Notes on an antibody that binds nuclear transport factor 2

The target was nuclear transport factor 2 from the fungus Clonostachys, a small protein whose relatives carry the GTPase Ran into the nucleus. The sequence shown may be only one domain of it. The binder was an antibody Fv, a heavy and a light variable domain. Both the structures and the binding outcomes described here were computed, not measured in a laboratory, and whether any of these designs really binds is unknown.

Target sequence: MAAPDIPTLVTQFVENHYLPDYDRNRGIISKYYHPQAMLTFESENHVGSEAIQAKLNSLPFQEIRHDKPNVRVQPSVTDGFVIALITGHFEASGLDKPFGFSQVFQLKVPDTLQADQFLICNDVFLLAF

Starting antibody, heavy then light: VH: EVQLQQSGAELVKPGASVKLSCTASGFTHRVYEMHWVKQRPEQGLEWIGRILPQEGYKKYDPKFQGKATITADTSSNSAYLQLSSLTSEDTAVYYCSRKDLLSPDDYWGQGTLVTVSA VL: DIQMTQSPSSLSASLGGKVTITCKASQDIKNFLAWYQHKPGKGPRLLIHYASKLQPGIPSRFSGSGSGRDYSFSISNLEPEDIATYYCLQSSSISTFGGGTKLEIK

Structure prediction before any mutation:
């Protein structure tokens, strides 16, 4: 029986769960966040999954679509956690062109090792040009 | 709170050029567009164009290509509208507007009157 | 080029009443439509974006609706401060203002 490959599971979380749900229904995205998670969105800090949901709901887009990202994964010094760097592009209603982004997650690895059960503890988001 | 301060009124002669400025203060977001809008006396609003200052990316209404040049200086938080080959049709109030791309925020300057008179 | 036809060009209405303003685009603008209030001596004020989304701090007596090429804007329970000129703005490609609607209240 092969052991799960954590980087592969994280890539599946980002590509198959987080980003598709973000694009389809951003109003439920807080389900992936720890209740005490922190989002740094550009220069703004938002603490707690409720505050994070409120910030993401305030974005002026109705439609958004992420392209397939590049994902790189590194173990955290804290056991059971990983760091994920995500880079890519997205299009959104009201924007003239695709924009690049960089995003860092600290993720708690689920005991179940199911890709849809990762929990975001820290999220740092920055537009890239 | 973001505030947009526009440069003072201009009285200029036909054929000349003028450069208007719009300076932002108190803003909290680094990614935004700067828009320029014209209003002739007793007329409606006309969109001139916009710039995304961090990339220099610009779009203009075709009516204003060759007439208007939009630039920005992120180090001074300023955007500029240059109008060339002025005629009486350019007499108007010119507004700048800032639209943050990642929030619903929309800000406007007070307007700058340009009067083109022989 | 997208043309915006705003109707009517002027309105007169009573305090506490309701008015409706329309904008028609020459092609589908996919809800990239905003409504602005403009008073003399001030910059325009954004009321509604994306056809129906109310800006923070704008009273709910302002509303927008529509899709495709046809859009409406309404003010209910008219107040004296609502005396202004109102504009739609499409932003599906370049931006284009409607011709404006001057509102007077009796």
């Amino acid at each position: 029986m092969a052991a799960p490959d954590i980087p592969t599971l994280v890539t599946q979380f980002v590509e198959n769960h987080y980003l598709p749900d973000y694009d389809r229904n951003r109003g439920i995205i807080s389900k992936y966040y720890h209740p005490q998670a922190m989002l740094t969105f550009e220069s703004e800090n938002h603490v707690g999954s409720e505050a994070i949901q409120a910030k993401l709901n305030s974005l002026p887009f109705q439609e958004i679509r992420h392209d397939k990202p590049n994902v790189r994964v590194q173990p955290s010094v804290t056991d059971g956690f990983v760091i994920a760097l995500i880079t890519g592009h997205f299009e959104a209603s009201g924007l003239d062109k695709p924009f690049g982004f960089s995003q860092v997650f600290q993720l708690k690895v689920p005991d179940t090792l199911q890709a849809d059960q990762f929990l975001i503890c820290n999220d740092v988001f920055l537009l890239a040009f | 709170e973001v505030q947009l301060q526009q440069s003072g009124a201009e009285l200029v002669k036909p054929g000349a050029s003028v450069k208007l400025s719009c300076t932002a203060s108190g803003f909290t977001h680094r990614v935004y567009e700067m828009h320029w809008v014209k209003q002739r006396p007793e007329q409606g609003l006309e969109w001139i164009g916009r710039i995304l200052p961090q990339e220099g990316y610009k779009k203009y209404d075709p009516k204003f290509q060759g007439k208007a040049t939009i630039t920005a200086d992120t180090s001074s938080n300023s955007a500029y509208l240059q109008l060339s080959s002025l005629t009486s049709e350019d007499t108007a109030v010119y507004y700048c507007s800032r639209k943050d791309l990642l929030s619903p925020d929309d800000y406007w300057g007070q307007g700058t009157l340009v009067t083109v008179s022989a | 080029d997208i043309q915006m036809t705003q109707s009517p060009s002027s309105l007169s209405a009573s305090l506490g009443g309701k008015v409706t303003i329309t904008c028609k685009a020459s092609q589908d603008i996919k809800n990239f439509l905003a409504w602005y209030q403009h008073k003399p001596g001030k910059g325009p004020r954004l009321l509604i974006h994306y056809a129906s989304k109310l800006q923070p701090g704008i009273p709910s007596r302002f509303s927008g609706s529509g899709s495709g090429r046809d859009y409406s804007f309404s003010i209910s329970n008219l107040e004296p401060e609502d005396i202004a000129t109102y504009y739609c703005l499409q932003s599906s490609s370049i931006s284009t203002f409607g011709g404006g609607t001057k509102l007077e209240i009796k």

Residues are numbered sequentially along each chain as shown, so the numbers may differ from standard antibody schemes.

The site on the target mixed greasy and charged residues. Phe41, Phe99 and Leu127 lay in strands, and Phe61 and Phe129 in loops. Around them sat the acids Glu42, Glu44, Glu63 and Asp96, with Lys97 as the nearby positive charge. In the starting model, heavy Arg30 paired with target Glu42, heavy Arg50 with target Asp96, and heavy Glu55 with target Lys97. Heavy Leu101 and Leu102 covered the greasy residues. Heavy Glu33 sat near target Asp96, acid facing acid. The light chain added Phe32 and Tyr50 at the edge. Each design below was compared with the current lead, the best design up to that point.

The first design carried the heavy-chain substitutions Q54E/Y57H, both in CDR-H2. Its engagement with the target likely intensified, by a plain margin. Residue 54 lay against target Phe129 before and after. Residue 57 moved from target Asp96 to Lys97, while heavy Lys59 came to rest on Asp96. Perhaps the smaller histidine made room for that lysine, but the two substitutions were not separated. This design became the current lead.

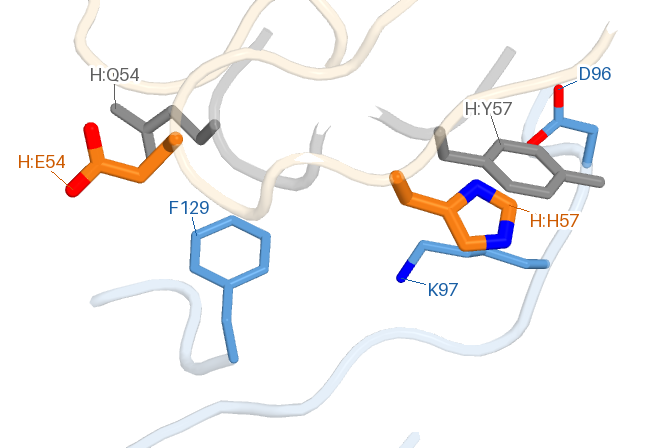
Heavy-chain Q54E/Y57H beside target Asp96, Lys97 and Phe129, with the old side chains in gray, the new ones in orange and the target's residues in blue. Only one of the repeated predictions is pictured each time, with dashes for its possible hydrogen bonds; some don't hold up in repeat predictions, and the text doesn't count them.

The next design combined heavy H57K, in CDR-H2, with heavy P104Y, in CDR-H3. With H57K/P104Y, the binder was expected to bind far less tightly. In the lead, His57 touched target Lys97, and Pro104 made only marginal contact with target Ser58 and Pro60. The new model did not place the antibody reliably, so its contacts cannot be read. Putting a lysine near target Lys97 sets like charges close together, which may have hurt, but the tyrosine could equally be to blame. The lead stood.

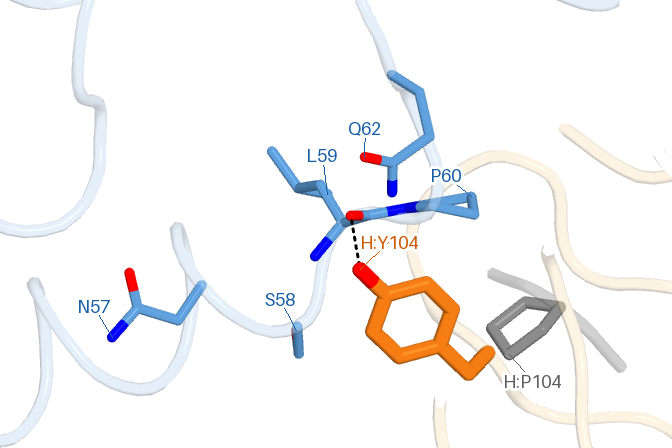
Heavy-chain P104Y, drawn with target Asn57, Ser58, Leu59, Pro60 and Gln62.

Then came a single substitution in CDR-H1, heavy V31A. Applied to this binder, it yielded a predicted tighter binder of the target, again by a plain margin. Val31 had rested on target Leu127 and Phe129; Ala31 touched Glu42 instead. Heavy Arg30 gained contact with Phe129, while heavy His29 lost a hydrogen bond to target Glu44. One inference is that the smaller side chain left room for the arginine. V31A was carried forward.

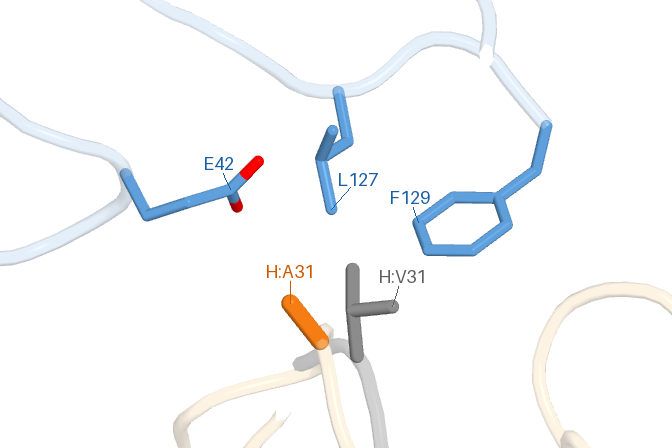
Heavy-chain V31A, with target Glu42, Leu127 and Phe129.

The following design paired heavy H57Y, in CDR-H2, with heavy L101I, in CDR-H3. The sequence containing H57Y/L101I was predicted to bind the target more loosely. Tyr57 still touched Lys97, but heavy Lys59 lost both its packing on Asp96 and its hydrogen bond to that residue's backbone. Ile101 kept Leu95 and Phe99 but gave up the lead's contacts with Leu127 and Phe129. Either change could have carried the cost, and the lead was kept.

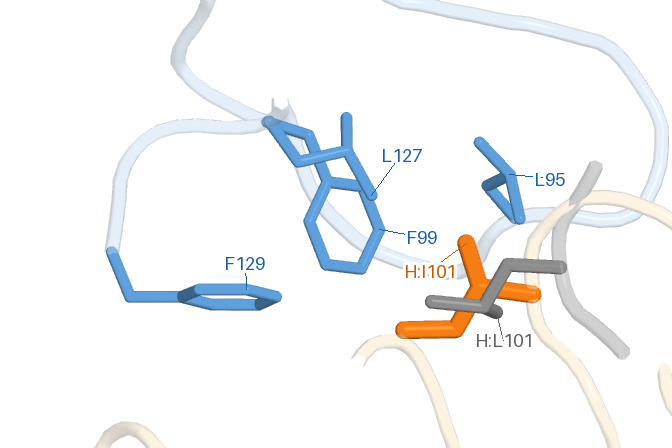
Heavy-chain L101I, near target Leu95, Phe99, Leu127 and Phe129.

A single CDR-H3 substitution followed, heavy L102N. So, the L102N variant versus the current lead: the variant was predicted to bind much more weakly. Leu102 had been buried against target Phe41, Phe61 and Leu127, and with asparagine the model no longer settled on a dependable placement. The likely reason is polarity, since an amide is a poor partner for three greasy side chains. The lead was unchanged.

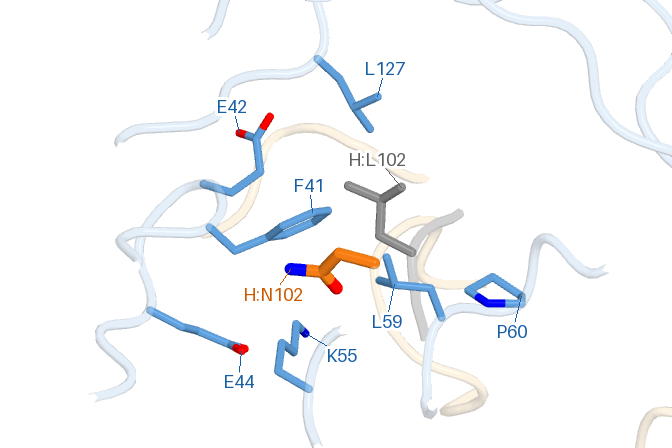
Heavy-chain L102N, with target Phe41, Glu42, Glu44, Lys55, Leu59, Pro60 and Leu127.

Next, heavy H57Y was tested alone. This variant's engagement with the target likely faded, and by a large margin. His57 had touched Lys97; with tyrosine, the antibody's position became uncertain. Contacts therefore cannot explain the drop, but the test did isolate the substitution: in this lead, tyrosine at 57 was predicted to be costly. Histidine stayed.

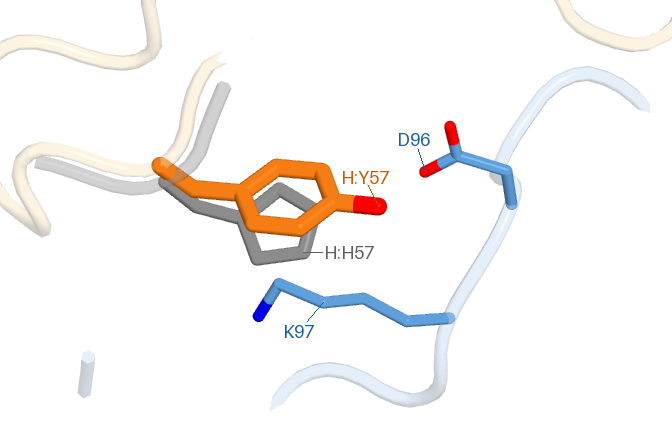
Heavy-chain H57Y, with target Asp96 and Lys97.

The next design changed three heavy-chain positions, L52I/E55D/L101I, the first two in CDR-H2 and the last in CDR-H3. With these, the binder was expected to bind far more tightly. Ile52 exchanged contact with Lys97 for contact with Phe129 and kept Phe99. Asp55 stayed on Phe129 but lost the salt bridge to Lys97. Ile101 held all four of its greasy neighbors. Elsewhere, light Tyr50 gained a hydrogen bond to target Glu63. The gain may reflect a better fit against the greasy patch, but no single substitution can claim it. All three were carried forward.

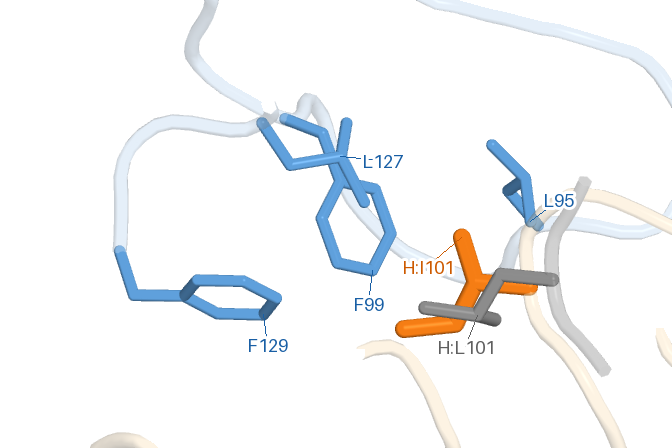
Heavy-chain L101I, with target Leu95, Phe99, Leu127 and Phe129.

Then came heavy R50Q, heavy S103D and light F32S, in CDR-H2, CDR-H3 and CDR-L1. Together, R50Q/S103D/F32S yielded what was predicted to be a far looser binder of the target. Gln50 replaced the salt bridge to Asp96 with a hydrogen bond, and Ser32 lost most of the contact that Phe32 had made with Ser93. Asp103 barely met the target, as Ser103 had. Loss of the positive charge facing Asp96 is a plausible cause, though the three were not separated. The lead remained in place.

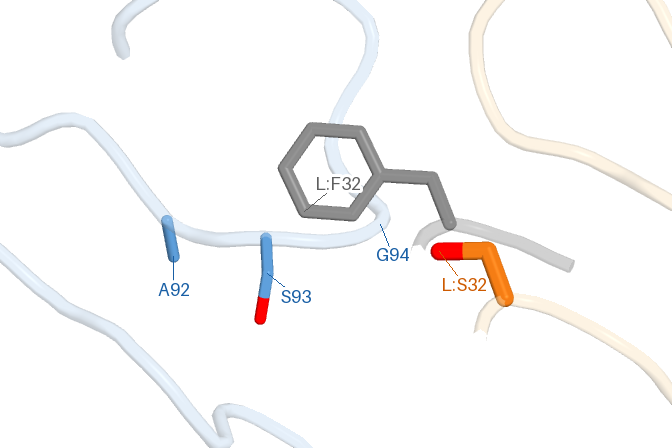
Light-chain F32S, with target Ala92, Ser93 and Gly94.

Position 50 changed again in heavy R50S, joined by light K53G in CDR-L2. The sequence containing R50S/K53G was predicted to bind the target far more loosely. Ser50 hardly reached Asp96, and Gly53 lost the contact that Lys53 had made with target Gln62. Heavy Lys59 formed a salt bridge with Asp96, and heavy Asp55 one with Lys97, yet the prediction still fell. Serine's lack of charge again offers a likely reason, with the light-chain change as a possible contributor. Neither substitution was kept.

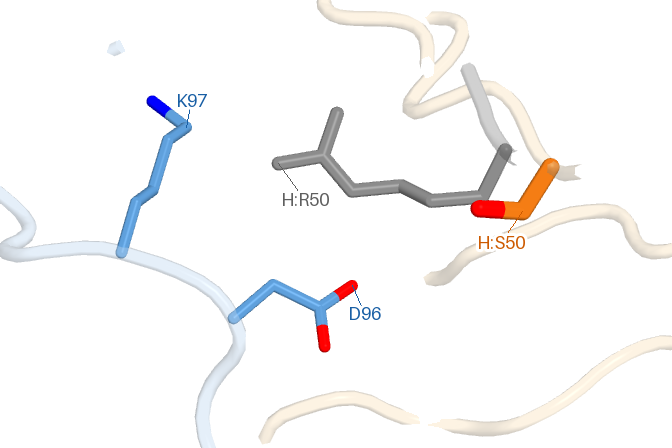
Heavy-chain R50S, with target Asp96 and Lys97.

Next came heavy E33Y, in CDR-H1, with heavy D106E, in CDR-H3. So, the E33Y/D106E variant versus the current lead: the variant was predicted to bind more tightly, by a plain margin. Glu33 had sat near Asp96, like charge against like. Tyr33 hydrogen-bonded to Asp96, both side chain and backbone, and lay against Phe99. Residue 106 made no steady target contact either way, so the tyrosine is the likelier source of the gain, though this was not isolated. Both changes joined the lead.

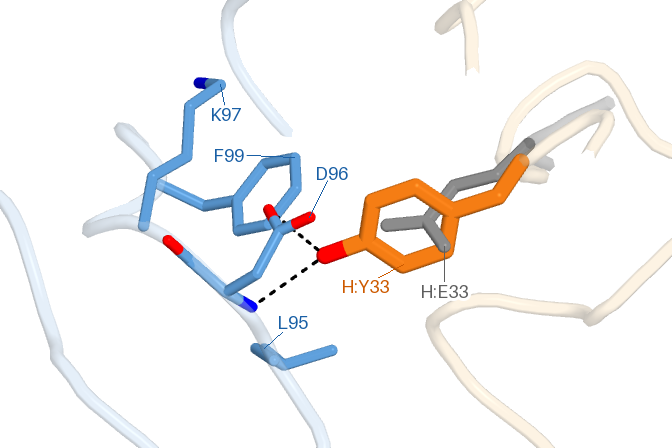
Heavy-chain E33Y, with target Leu95, Asp96, Lys97 and Phe99.

Another heavy-chain triple was A31V/Y33E/H57Y, which returned three positions to their starting residues. This variant's engagement with the target likely faded, again by a large margin. Val31 regained Leu127 and Phe129, but Arg30 lost Phe129. Glu33 brought back the like charge near Asp96 and gave up the tyrosine's hydrogen bonds, a probable part of the loss. Tyr57 still touched Lys97. The shares cannot be divided, and the lead held.

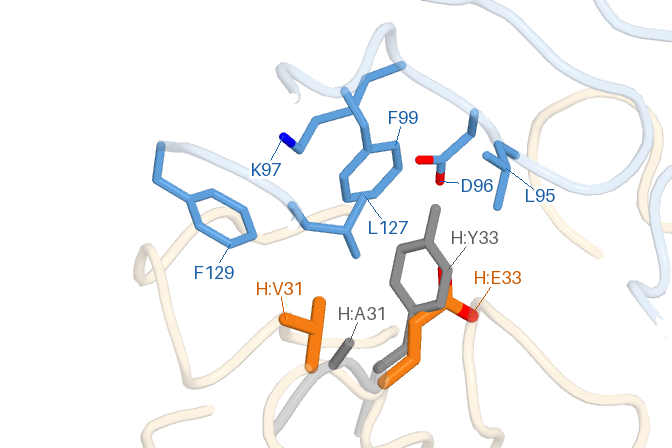
Heavy-chain Y33E and A31V, with target Leu95, Asp96, Lys97, Phe99, Leu127 and Phe129.

The next design joined heavy E54D, in CDR-H2, to light Y50F, in CDR-L2. With E54D/Y50F, the binder was expected to bind about as tightly as before. Asp54 stayed on Phe129. Phe50 kept Gln62, Glu63 and Ser93 but lost the hydrogen bond to Glu63, which suggests that the aromatic ring mattered more than that bond. The lead was not replaced.

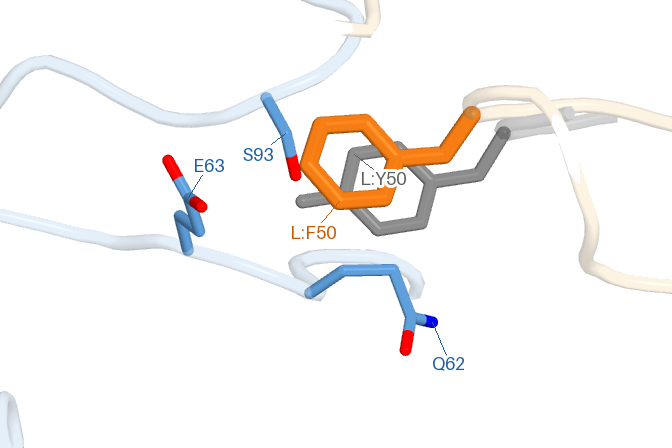
Light-chain Y50F, with target Gln62, Glu63 and Ser93.

Heavy A31S, in CDR-H1, was then combined with light S93N, in CDR-L3. Applied to this binder, A31S/S93N yielded one predicted to be about equivalent to the current lead. Ser31 gained a hydrogen bond to Glu42, while light residue 93 only grazed Asp96 before and after. The contacts do not show why the new bond brought no predicted benefit. The lead stayed as it was.

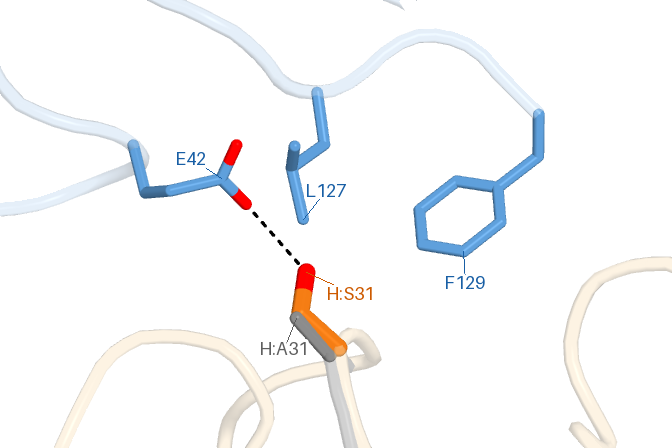
Heavy-chain A31S, with target Glu42, Leu127 and Phe129.

Position 102 returned in a single substitution, heavy L102V. The sequence containing L102V was predicted to bind the target with about the same tightness. Val102 kept Phe41, Phe61 and Leu127, though it lost Glu42, and heavy Pro104 lost Pro60. Valine is smaller than leucine but still greasy, which probably explains why it was tolerated. Leu102 remained in the lead.

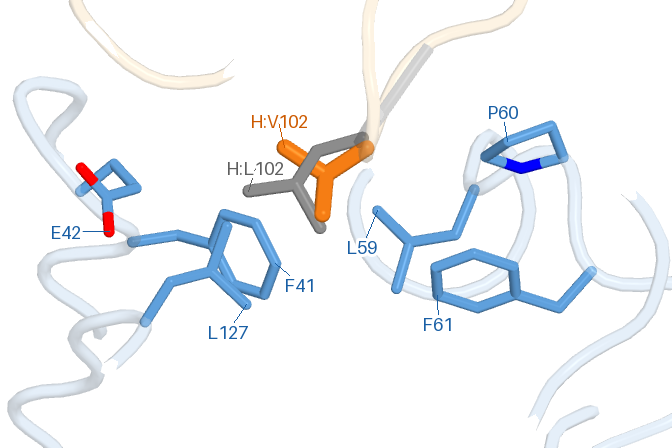
Heavy-chain L102V, with target Phe41, Glu42, Leu59, Pro60, Phe61 and Leu127.

Heavy Y33H, in CDR-H1, was paired with heavy S103W, in CDR-H3. So, the Y33H/S103W variant versus the current lead: the variant was predicted to bind more weakly. His33 lost the hydrogen bonds to Asp96 and most of the contact with Phe99. Trp103 gained Phe41, Glu42 and Glu44, including a hydrogen bond to Glu44. The losses at 33 may have outweighed those gains, but the pair was not separated. The lead was kept.

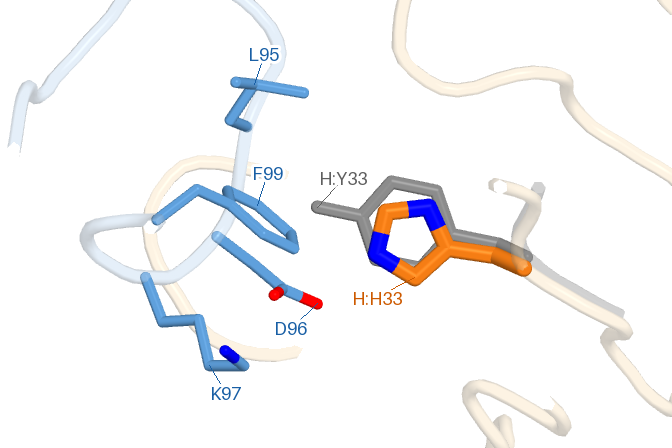
Heavy-chain Y33H, with target Leu95, Asp96, Lys97 and Phe99.

The best design overall was therefore the one that gained E33Y/D106E. It differed from the start by heavy V31A, E33Y, L52I, Q54E, E55D, Y57H, L101I and D106E, with the light chain untouched, and it was predicted to bind far more tightly than the start.

Final antibody, heavy then light: VH: EVQLQQSGAELVKPGASVKLSCTASGFTHRAYYMHWVKQRPEQGLEWIGRIIPEDGHKKYDPKFQGKATITADTSSNSAYLQLSSLTSEDTAVYYCSRKDILSPDEYWGQGTLVTVSA VL: DIQMTQSPSSLSASLGGKVTITCKASQDIKNFLAWYQHKPGKGPRLLIHYASKLQPGIPSRFSGSGSGRDYSFSISNLEPEDIATYYCLQSSSISTFGGGTKLEIK

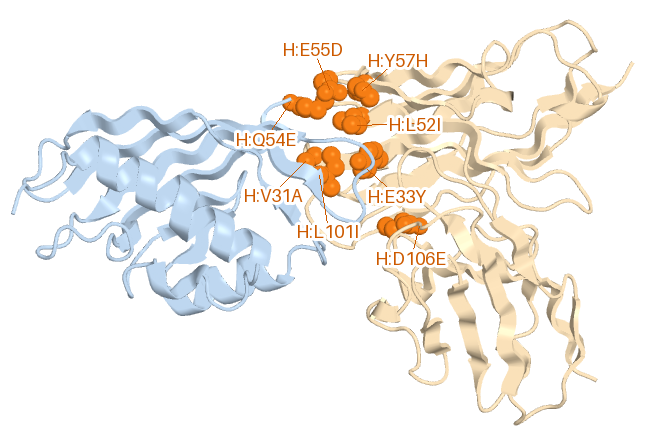
The whole final complex, with the target in pale blue, the binder in pale orange, and side chains that differ from the start as orange spheres.

What, then, did this target want from a binder? The predictions favored a greasy side chain at heavy 102, against Phe41, Phe61 and Leu127: leucine and valine served about equally, and asparagine did not. They favored arginine at heavy 50, facing Asp96, since both neutral replacements fell far behind, though always in company. At heavy 33 they favored tyrosine over an acid or histidine, with the same caution. A small residue suited heavy 31, and histidine was the best residue tried at heavy 57. Isoleucine at heavy 52 and 101 and aspartate at 55 arrived together in a much stronger prediction, so their separate worth is unknown. On the light chain, an aromatic at 50 appeared sufficient without its hydrogen bond, while the value of Phe32 and Lys53 remained unproven. The things to avoid were an acid beside Asp96, a polar side chain in the greasy pocket, and trust in contact gains alone: the salt bridge from Asp55 to Lys97 appeared in several designs, none of them predicted to beat its lead.